A tryptophan on a β-strand was the most distinctive residue of this site on a PadR family transcriptional regulator from Alphaproteobacteria. The site also took in a neighbouring loop and several helical stretches.

The target sequence: MNVDSWQTQLRKGAAELVVLSLLRGRELYGLELLDRAGGSGGIVSDGTLYPLLARLEREGKLAGNWALADDAKIPRKYYRLTAEGEALVAEMQRLWRDFSAFVGAAIEERKDEPAPARPRRSLARRADP

The starting design, an 86-residue minibinder: GSSSSLAELIRAVLLEILEMRESFSEDFEDDEDAADDFVYSIYELTQDFSDDEEITAFLKEIAAVILFSPDYEDSAEEMLEALEEQ

This is the structural model for those sequences.
């Protein structure tokens, strides 16, 4: 497997988490999402983002509404999380923290301390809370 | 005025996008490269209607909504209503 193929798999796996995370506590339209999540070295392309937004909207994780912001001349479709979307992203962020901690530990193994030896006195229970 | 002129531009682009959509299958949902190619084709189409980046970006979003939504006519109507409230 080459590095470009591996990176593509990583981006596909993370794209939904990133998009949902960007929408926590805010409303954004497609170009704002592309600017934050895309660009050079970003997680998503146009062809990844728009199908994803449509799917998340169909699944009830996002709601999208056309709105004309103050002083704007054209409307934009603003996306926001639904209650189901909020629950999903909270769970995904929790799982990501566990995953990234595990991966980080494995990557750093060459500098690891040896596992602590268990005492031969097996009757010793840890009294710590 | 300008809202009538912009509405006419949007309507013309929607007709073109609908025509393009009818020539594609529904399979590109699982093909990100095909989806990218289609979005790029819409972007090129929008260059023919305006040099304004904000208008071009807006037309690209309309295309994306139509590409992946069976309810695009309802969404387009909502968008036009938002434009007319200006």
């Amino acid at each position: 497997m080459n590095v470009d193929s591996w990176q593509t798999q990583l981006r596909k796996g993370a794209a939904e988490l990133v998009v949902l995370s960007l929408l926590r506590g805010r409303e954004l339209y497609g170009l704002e999402l592309l600017d934050r999540a895309g660009g050079s070295g970003g997680i998503v392309s146009d062809g990844t983002l728009y199908p994803l937004l449509a799917r998340l909207e169909r699944e009830g994780k996002l709601a999208g509404n056309w709105a004309l912001a103050d002083d704007a001349k054209i409307p934009r479709k603003y996306y926001r999380l639904t209650a189901e979307g909020e629950a999903l992203v909270a769970e995904m962020q929790r799982l990501w923290r566990d995953f990234s901690a595990f991966v980080g530990a494995a990557i750093e193994e060459r500098k690891d301390e040896p596992a602590p030896a268990r005492p031969r006195r097996s009757l010793a229970r840890r009294a710590d809370p | 005025g300008s809202s009538s002129s912009l509405a006419e531009l949007i309507r013309a682009v929607l007709l073109e996008i609908l025509e393009m959509r009818e020539s594609f299958s529904e399979d590109f949902e699982d093909d990100e490269d095909a989806a990218d190619d289609f979005v790029y084709s819409i972007y090129e189409l929008t260059q023919d209607f305006s040099d304004d980046e904000e208008i071009t970006a807006f037309l690209k979003e309309i295309a994306a909504v139509i590409l992946f939504s069976p309810d695009y006519e309802d969404s387009a109507e909502e968008m036009l209503e938002a434009l007319e409230e200006q």

Every structure here was computed, and every effect came from comparing predicted interfaces, with nothing measured. At the start, the binder's third and fourth helices met the target's Trp66 and the loop carrying Ile74 and Pro75. The third helix also lay against the target's Tyr50, while the second reached its Lys12, Ser45 and Gly47.

Trial 1 made S2L near the binder's N-terminus, where serine had no lasting contact with the target. The prediction was essentially unchanged, and the starting design remained the parent. Leucine only grazed the target's Leu68 and Pro75, probably burying too little surface to matter, and the binder's Ser75 lost its hydrogen bonds to the target's Trp66.

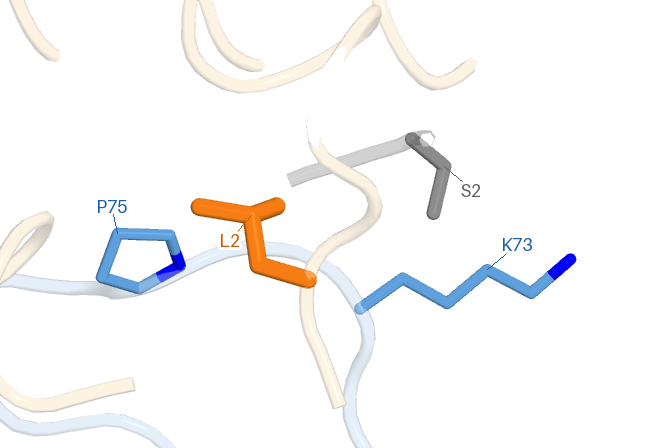
S2L near the target's Lys73 and Pro75, with the old binder laid onto the new pose, the old side chain gray, the new one orange and target residues blue. Only one of the repeated predictions is pictured each time, with dashes for its possible hydrogen bonds; the discussion ignores those that don't recur across predictions.

Trial 2 combined E32N/E78H. In the second helix, Glu32 had rested against the target's Lys12, and in the fourth, Glu78 against its Trp66. The pair came out behind in the prediction and was dropped. The variant could not be placed reliably on the target, so no contacts explained the loss, and neither substitution could be singled out.

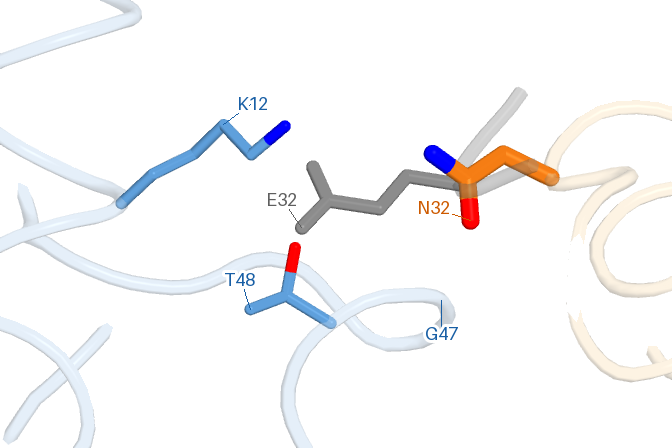
E32N laid onto the parent's pose, with the target's Lys12, Gly47 and Thr48.

Trial 3 made V65I in the third helix, where valine had touched the target's Trp66. The predicted effect was positive, and the variant became the parent. Isoleucine kept that contact and also reached the target's Tyr50 and Lys77, suggesting that the extra methyl group filled space between helix and strands. The binder's Glu61 also gained a hydrogen bond to that tyrosine.

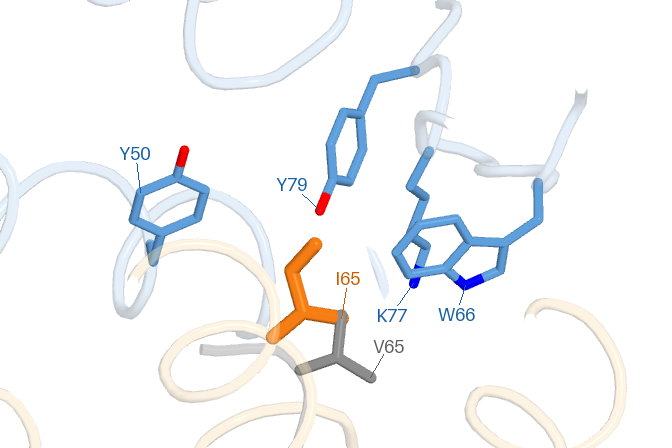
V65I among the target's Tyr50, Trp66, Lys77 and Tyr79.

Trial 4 paired E61K/P70E. Glu61, in the third helix, had hydrogen-bonded to the target's Tyr50 and the backbone of Gly30 and Leu31, and formed a salt bridge with Arg76. Pro70, in the following loop, had leaned on the target's Arg58. The result was a large predicted loss, with no dependable pose, and the parent stayed. Lysine cannot accept those hydrogen bonds and might have repelled Arg76, though removing the proline could also have contributed.

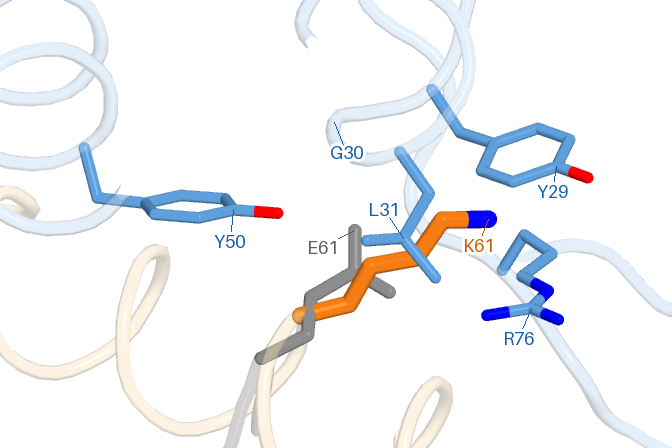
E61K laid onto the parent's pose, with the target's Gly30, Leu31, Tyr50 and Arg76.

Trial 5, E29D, shortened a binder loop residue that had formed a salt bridge with the target's Arg58. It came out level in the prediction and was not kept. Aspartate made no persistent contact, and the bridge between the binder's Lys60 and the target's Asp46 also disappeared. Both ion pairs apparently contributed little, as is common where water competes for the charges.

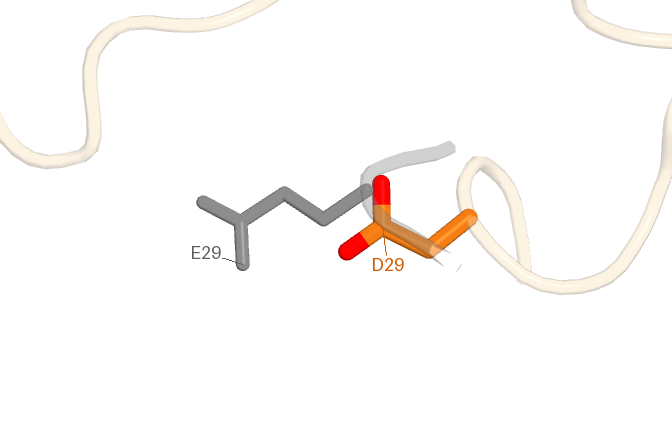
E29D, with the old binder laid onto the new pose and no target residue close enough to draw.

Trial 6 made E61L alone, replacing the glutamate that engaged the target's Gly30, Leu31, Tyr50 and Arg76. This was predicted to weaken binding and was discarded. No trustworthy pose emerged, but a hydrocarbon side chain would presumably have left the target's polar groups there without a partner.

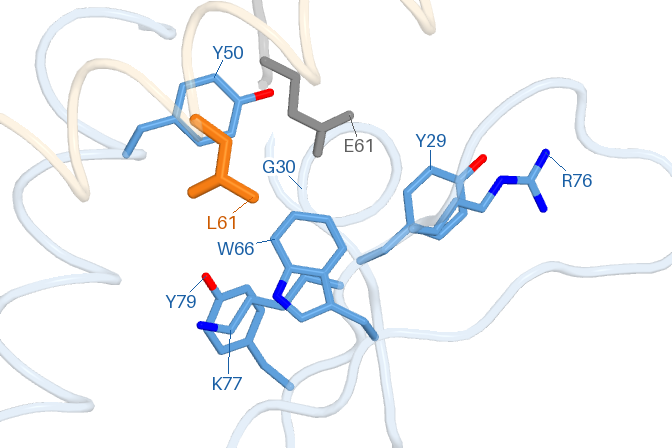
E61L with the target's Tyr29, Gly30, Tyr50 and Arg76.

Trial 7, I65L, exchanged the isoleucine lying against the target's Tyr50, Trp66 and Lys77 for its isomer. The predicted effect was negative, so isoleucine stayed. The complex was too uncertain for contacts to be read. Leucine branches one carbon farther from the backbone, and may have put its bulk where this space could not take it.

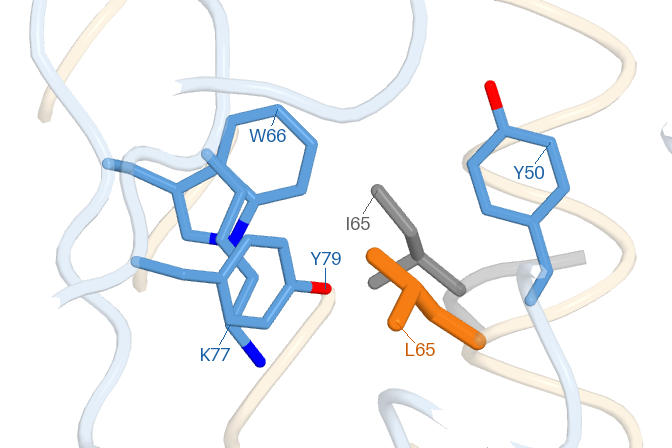
I65L among the target's Tyr50, Trp66, Lys77 and Tyr79.

Trial 8 made A64L in the third helix, where alanine had touched the target's Tyr50. The variant came out ahead in the prediction and became the parent. Leucine kept the tyrosine contact and extended to the target's Asp46, probably covering surface that a methyl group had left open.

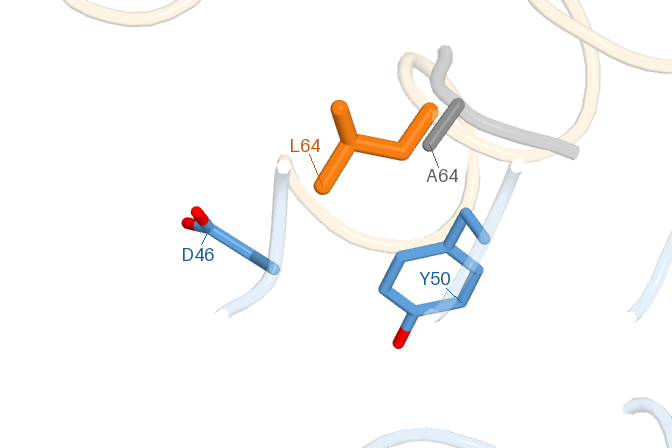
A64L beside the target's Asp46 and Tyr50.

Trial 9, E29Q, removed the charge from the loop glutamate paired with the target's Arg58. The predicted effect was neutral, and the parent was retained. Glutamine found no regular partner, which again suggested that this salt bridge was dispensable.

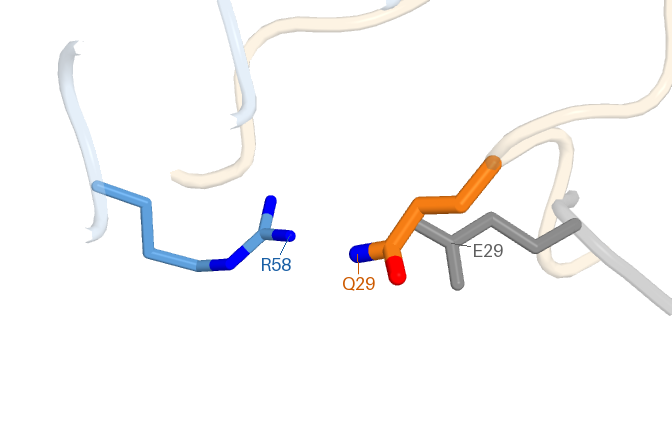
E29Q near the target's Arg58.

Trial 10 introduced F58G/E61I/P70R/Q86I. Phe58, in the third helix, had covered the target's Ile74, Pro75 and Arg76, and Glu61 had held its polar network. Pro70 had brushed the target's Arg58, and Gln86 had rested on its Leu68. The combination came out far behind in the prediction and was dropped. In a shifted pose, Gly58 scarcely reached the target's Ile74, Ile61 met its Tyr50 without hydrogen bonds, and Ile86 stayed on its Leu68. The binder's Arg70 sat against the like-charged Arg58. Lost polar bonds and repulsion were plausible causes, but could not be separated.

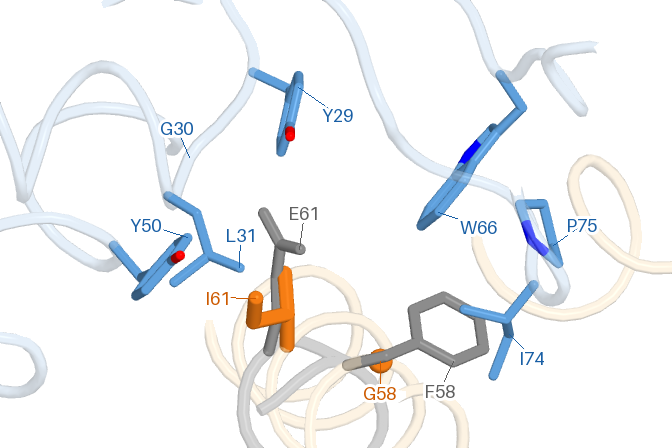
E61I/F58G with the target's Gly30, Leu31, Tyr50, Ile74 and Pro75.

Trial 11 introduced S2L/D36E/F58G/E61N. Ser2 and Asp36 had no stable contacts in the parent. Phe58 had lain on the target's Ile74, Pro75 and Arg76, and Glu61 had engaged its Gly30, Leu31, Tyr50 and Arg76. The set was predicted to strengthen binding, and all four were carried forward.

The pose shifted here too. Asn61 hydrogen-bonded to the target's Tyr50 and touched its Leu31, Gly58 only skimmed its Ile74, and Glu36 remained free. The binder's Leu2 and Ile10 now met the target's Pro75, while Phe28 and Glu29 reached the target's Pro51 and Arg55, respectively. Removing the phenyl ring may have let the binder settle differently while asparagine preserved a polar link. No single substitution could be credited, since S2L alone had been neutral and F58G had also appeared in a losing set.

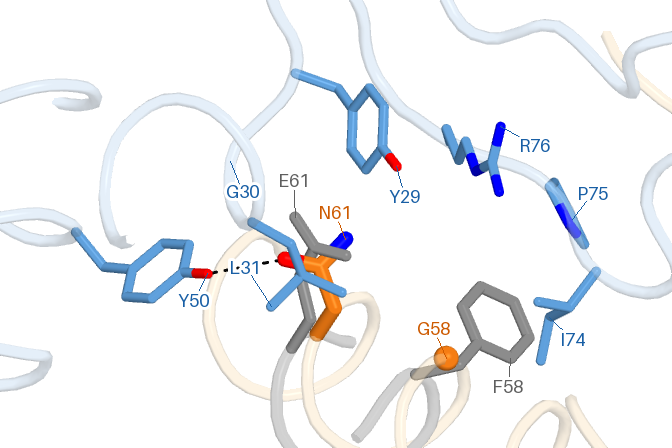
E61N/F58G with the target's Leu31, Tyr50, Ile74, Pro75 and Arg76.

Trial 12 made T56K at a third-helix position with no sustained target contact. The prediction hardly moved, and threonine was kept. The lysine likewise stayed clear of the target. Elsewhere, the binder's Lys60 gained a salt bridge to the target's Asp46 as its own Tyr43 lost a hydrogen bond there and some packing lapsed, changes that may have offset one another.

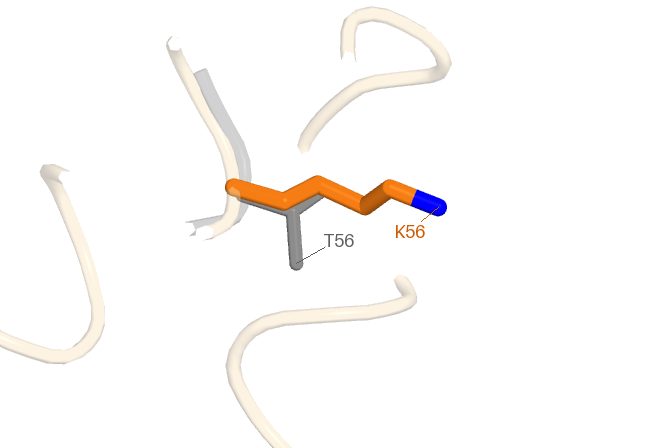
T56K, with no target residue close enough to draw.

Trial 13, I62L, altered a third-helix residue nestled against the target's Trp66, Ile74 and Pro75. There was neither a predicted gain nor a loss, and the parent stood. Leucine touched the same residues, so this position seemed less particular about branching than position 65 had been.

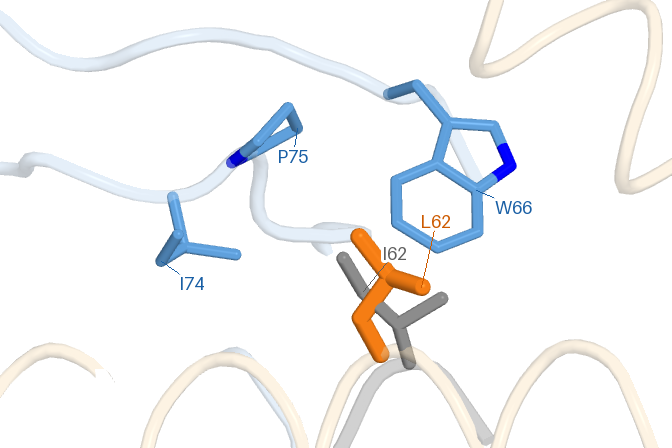
I62L against the target's Trp66, Ile74 and Pro75.

Trial 14 made I66L, where the binder's Ile66 had contacted the target's Trp66. The variant drew level in the prediction and was not adopted. Leucine stayed on the tryptophan, and the binder's Ser75 regained hydrogen bonds to it. The target's Pro75 picked up the binder's Met79 but lost other partners, apparently an even trade.

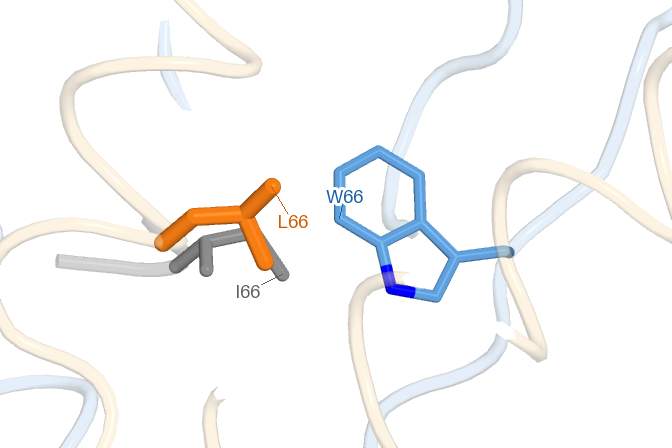
I66L beside the target's Trp66.

Trial 15, I65S, put a small polar residue where isoleucine had spanned the target's Tyr50, Trp66 and Lys77. Predicted binding was about the same, and the parent was unchanged. Serine kept the latter two contacts, while the binder's Asn61 and Ile10 gained the target's Tyr29 and Ile74, respectively. Those adjustments may have compensated for the lost bulk, which no longer seemed necessary in this pose.

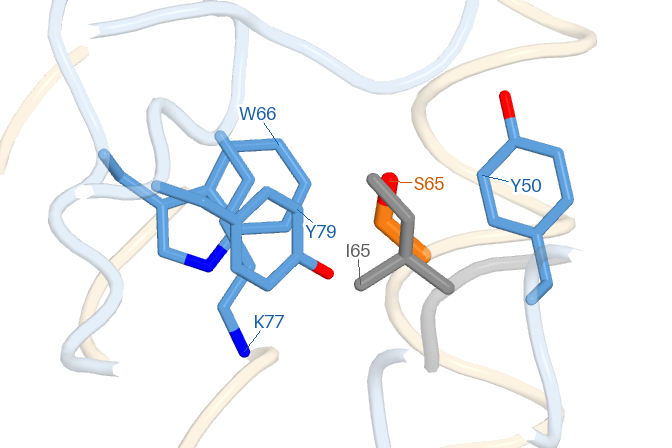
I65S among the target's Tyr50, Trp66, Lys77 and Tyr79.

Trial 16 made L64F, at a leucine that in this parent touched only the target's Tyr50. It brought a predicted loss and was set aside. Phenylalanine reached the target's Asp46 as well as Tyr50, while the binder's Ile62 parted from the target's Pro75. The contacts did not clearly explain the result, though a rigid ring may have fitted less comfortably than leucine.

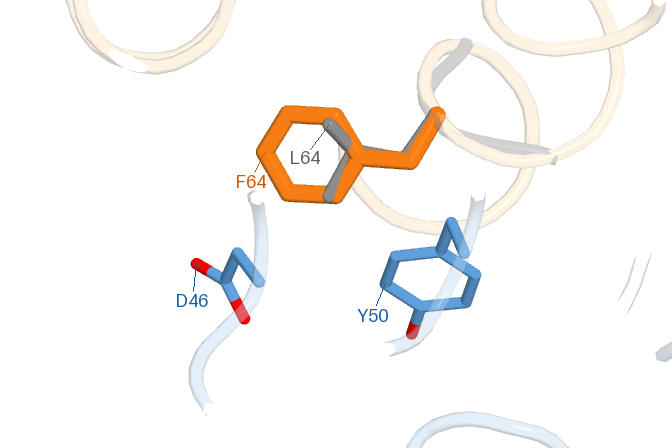
L64F beside the target's Asp46 and Tyr50.

Trial 17 combined I65T/A82L. Ile65 had lain against the target's Tyr50, Trp66 and Lys77, whereas Ala82, in the fourth helix, no longer had a consistent contact. The pair gave a predicted gain and became the parent. Thr65 touched the target's Trp66 and Lys77, and Leu82 reached that tryptophan as the binder's Leu83 left it. Because threonine's contacts resembled those of the neutral serine, the new leucine was a tempting explanation, but neither substitution was tested alone.

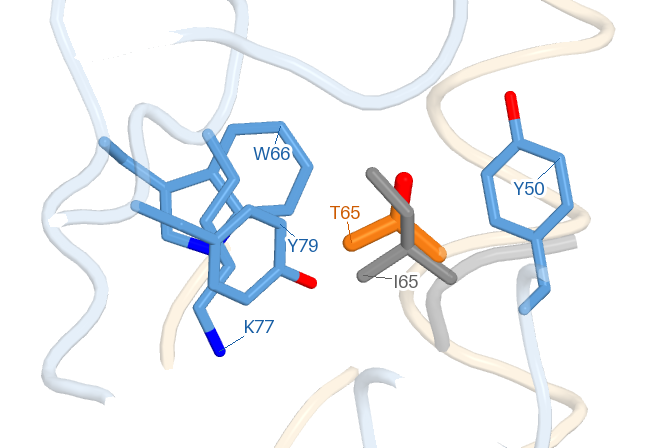
I65T among the target's Tyr50, Trp66, Lys77 and Tyr79.

Trial 18 made S69V in the loop after the third helix, where serine had only brushed the target's Ala54. The predicted effect was strongly negative, and serine stayed. Valine made the same glancing contact, but the binder's Phe28, Glu29 and Asn61 lost their packing against the target's Pro51, Arg55 and Tyr29, respectively. Nothing local accounted for so large a loss. A β-branched residue may have strained the loop and disturbed how the binder sat.

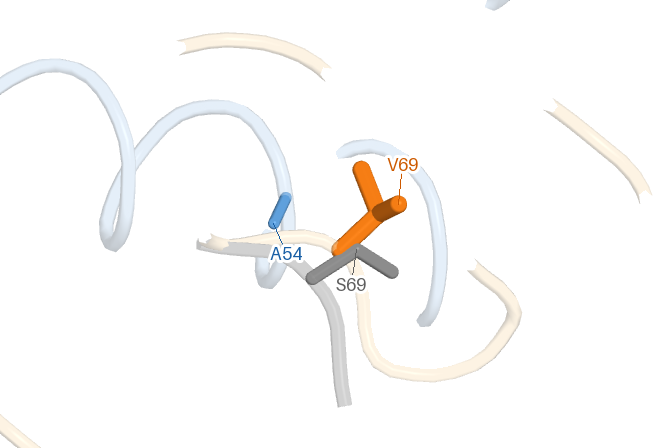
S69V near the target's Ala54.

Trial 19 repeated I62L on the newer parent, in which isoleucine touched the target's Trp66 and Ile74. Once more the prediction was essentially level, and the substitution was not kept. Leucine added the target's Pro75, but the binder's Glu54 lost its hydrogen bond to the backbone of the target's Lys73, perhaps cancelling any benefit.

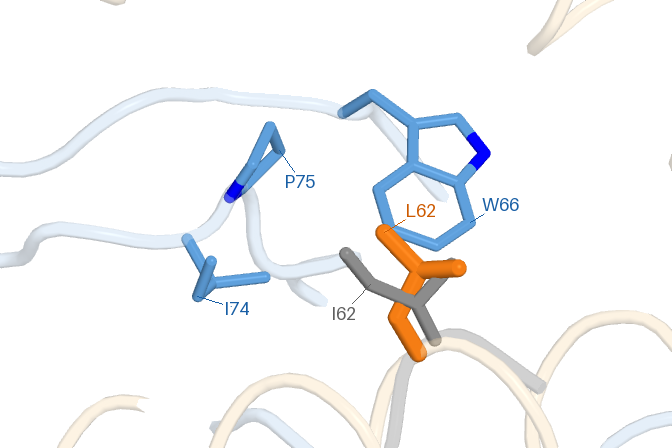
I62L with the target's Trp66, Ile74 and Pro75.

The best design was therefore the one from trial 17, which came out far ahead of the start in the prediction and had a confidently modelled interface. Relative to the start, it carried S2L/D36E/F58G/E61N/A64L/V65T/A82L.

Its sequence: GLSSSLAELIRAVLLEILEMRESFSEDFEDDEDAAEDFVYSIYELTQDFSDDEEITAGLKNIALTILFSPDYEDSAEEMLELLEEQ

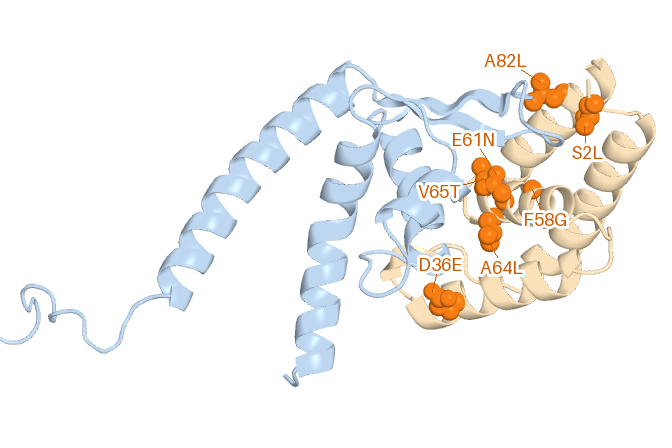
The whole final complex, with the target pale blue, the binder pale orange and side chains that differ from the start as orange spheres.

The predictions favored a binder that surrounded the target's Trp66 with largely nonpolar side chains, here Ile62, Thr65, Ile66, Met79 and Leu82, with leucine serving equally at 62 and 66. The target's Ile74 and Pro75 took further aliphatic cover from the binder's Leu2, Ile10 and Leu59, in a pose with glycine at 58. Over the target's Tyr50 and Pro51 lay the binder's Phe28, Leu64 and Phe68, and at 64 leucine was preferred to both alanine and phenylalanine. Binder position 61 fared best with a polar side chain able to hydrogen-bond to the target's Tyr50, either glutamate or, in the shifted pose, asparagine. Position 65 suited isoleucine or, in that later pose, the smaller serine or threonine.

The predictions argued against aliphatic residues at binder position 61, leucine at 65 and valine at 69. Lysine at 61, charged replacements for Pro70 and the E32N/E78H pair were also disfavored, though tested only in combination. The charge at 29 and a lysine at 56 made little predicted difference.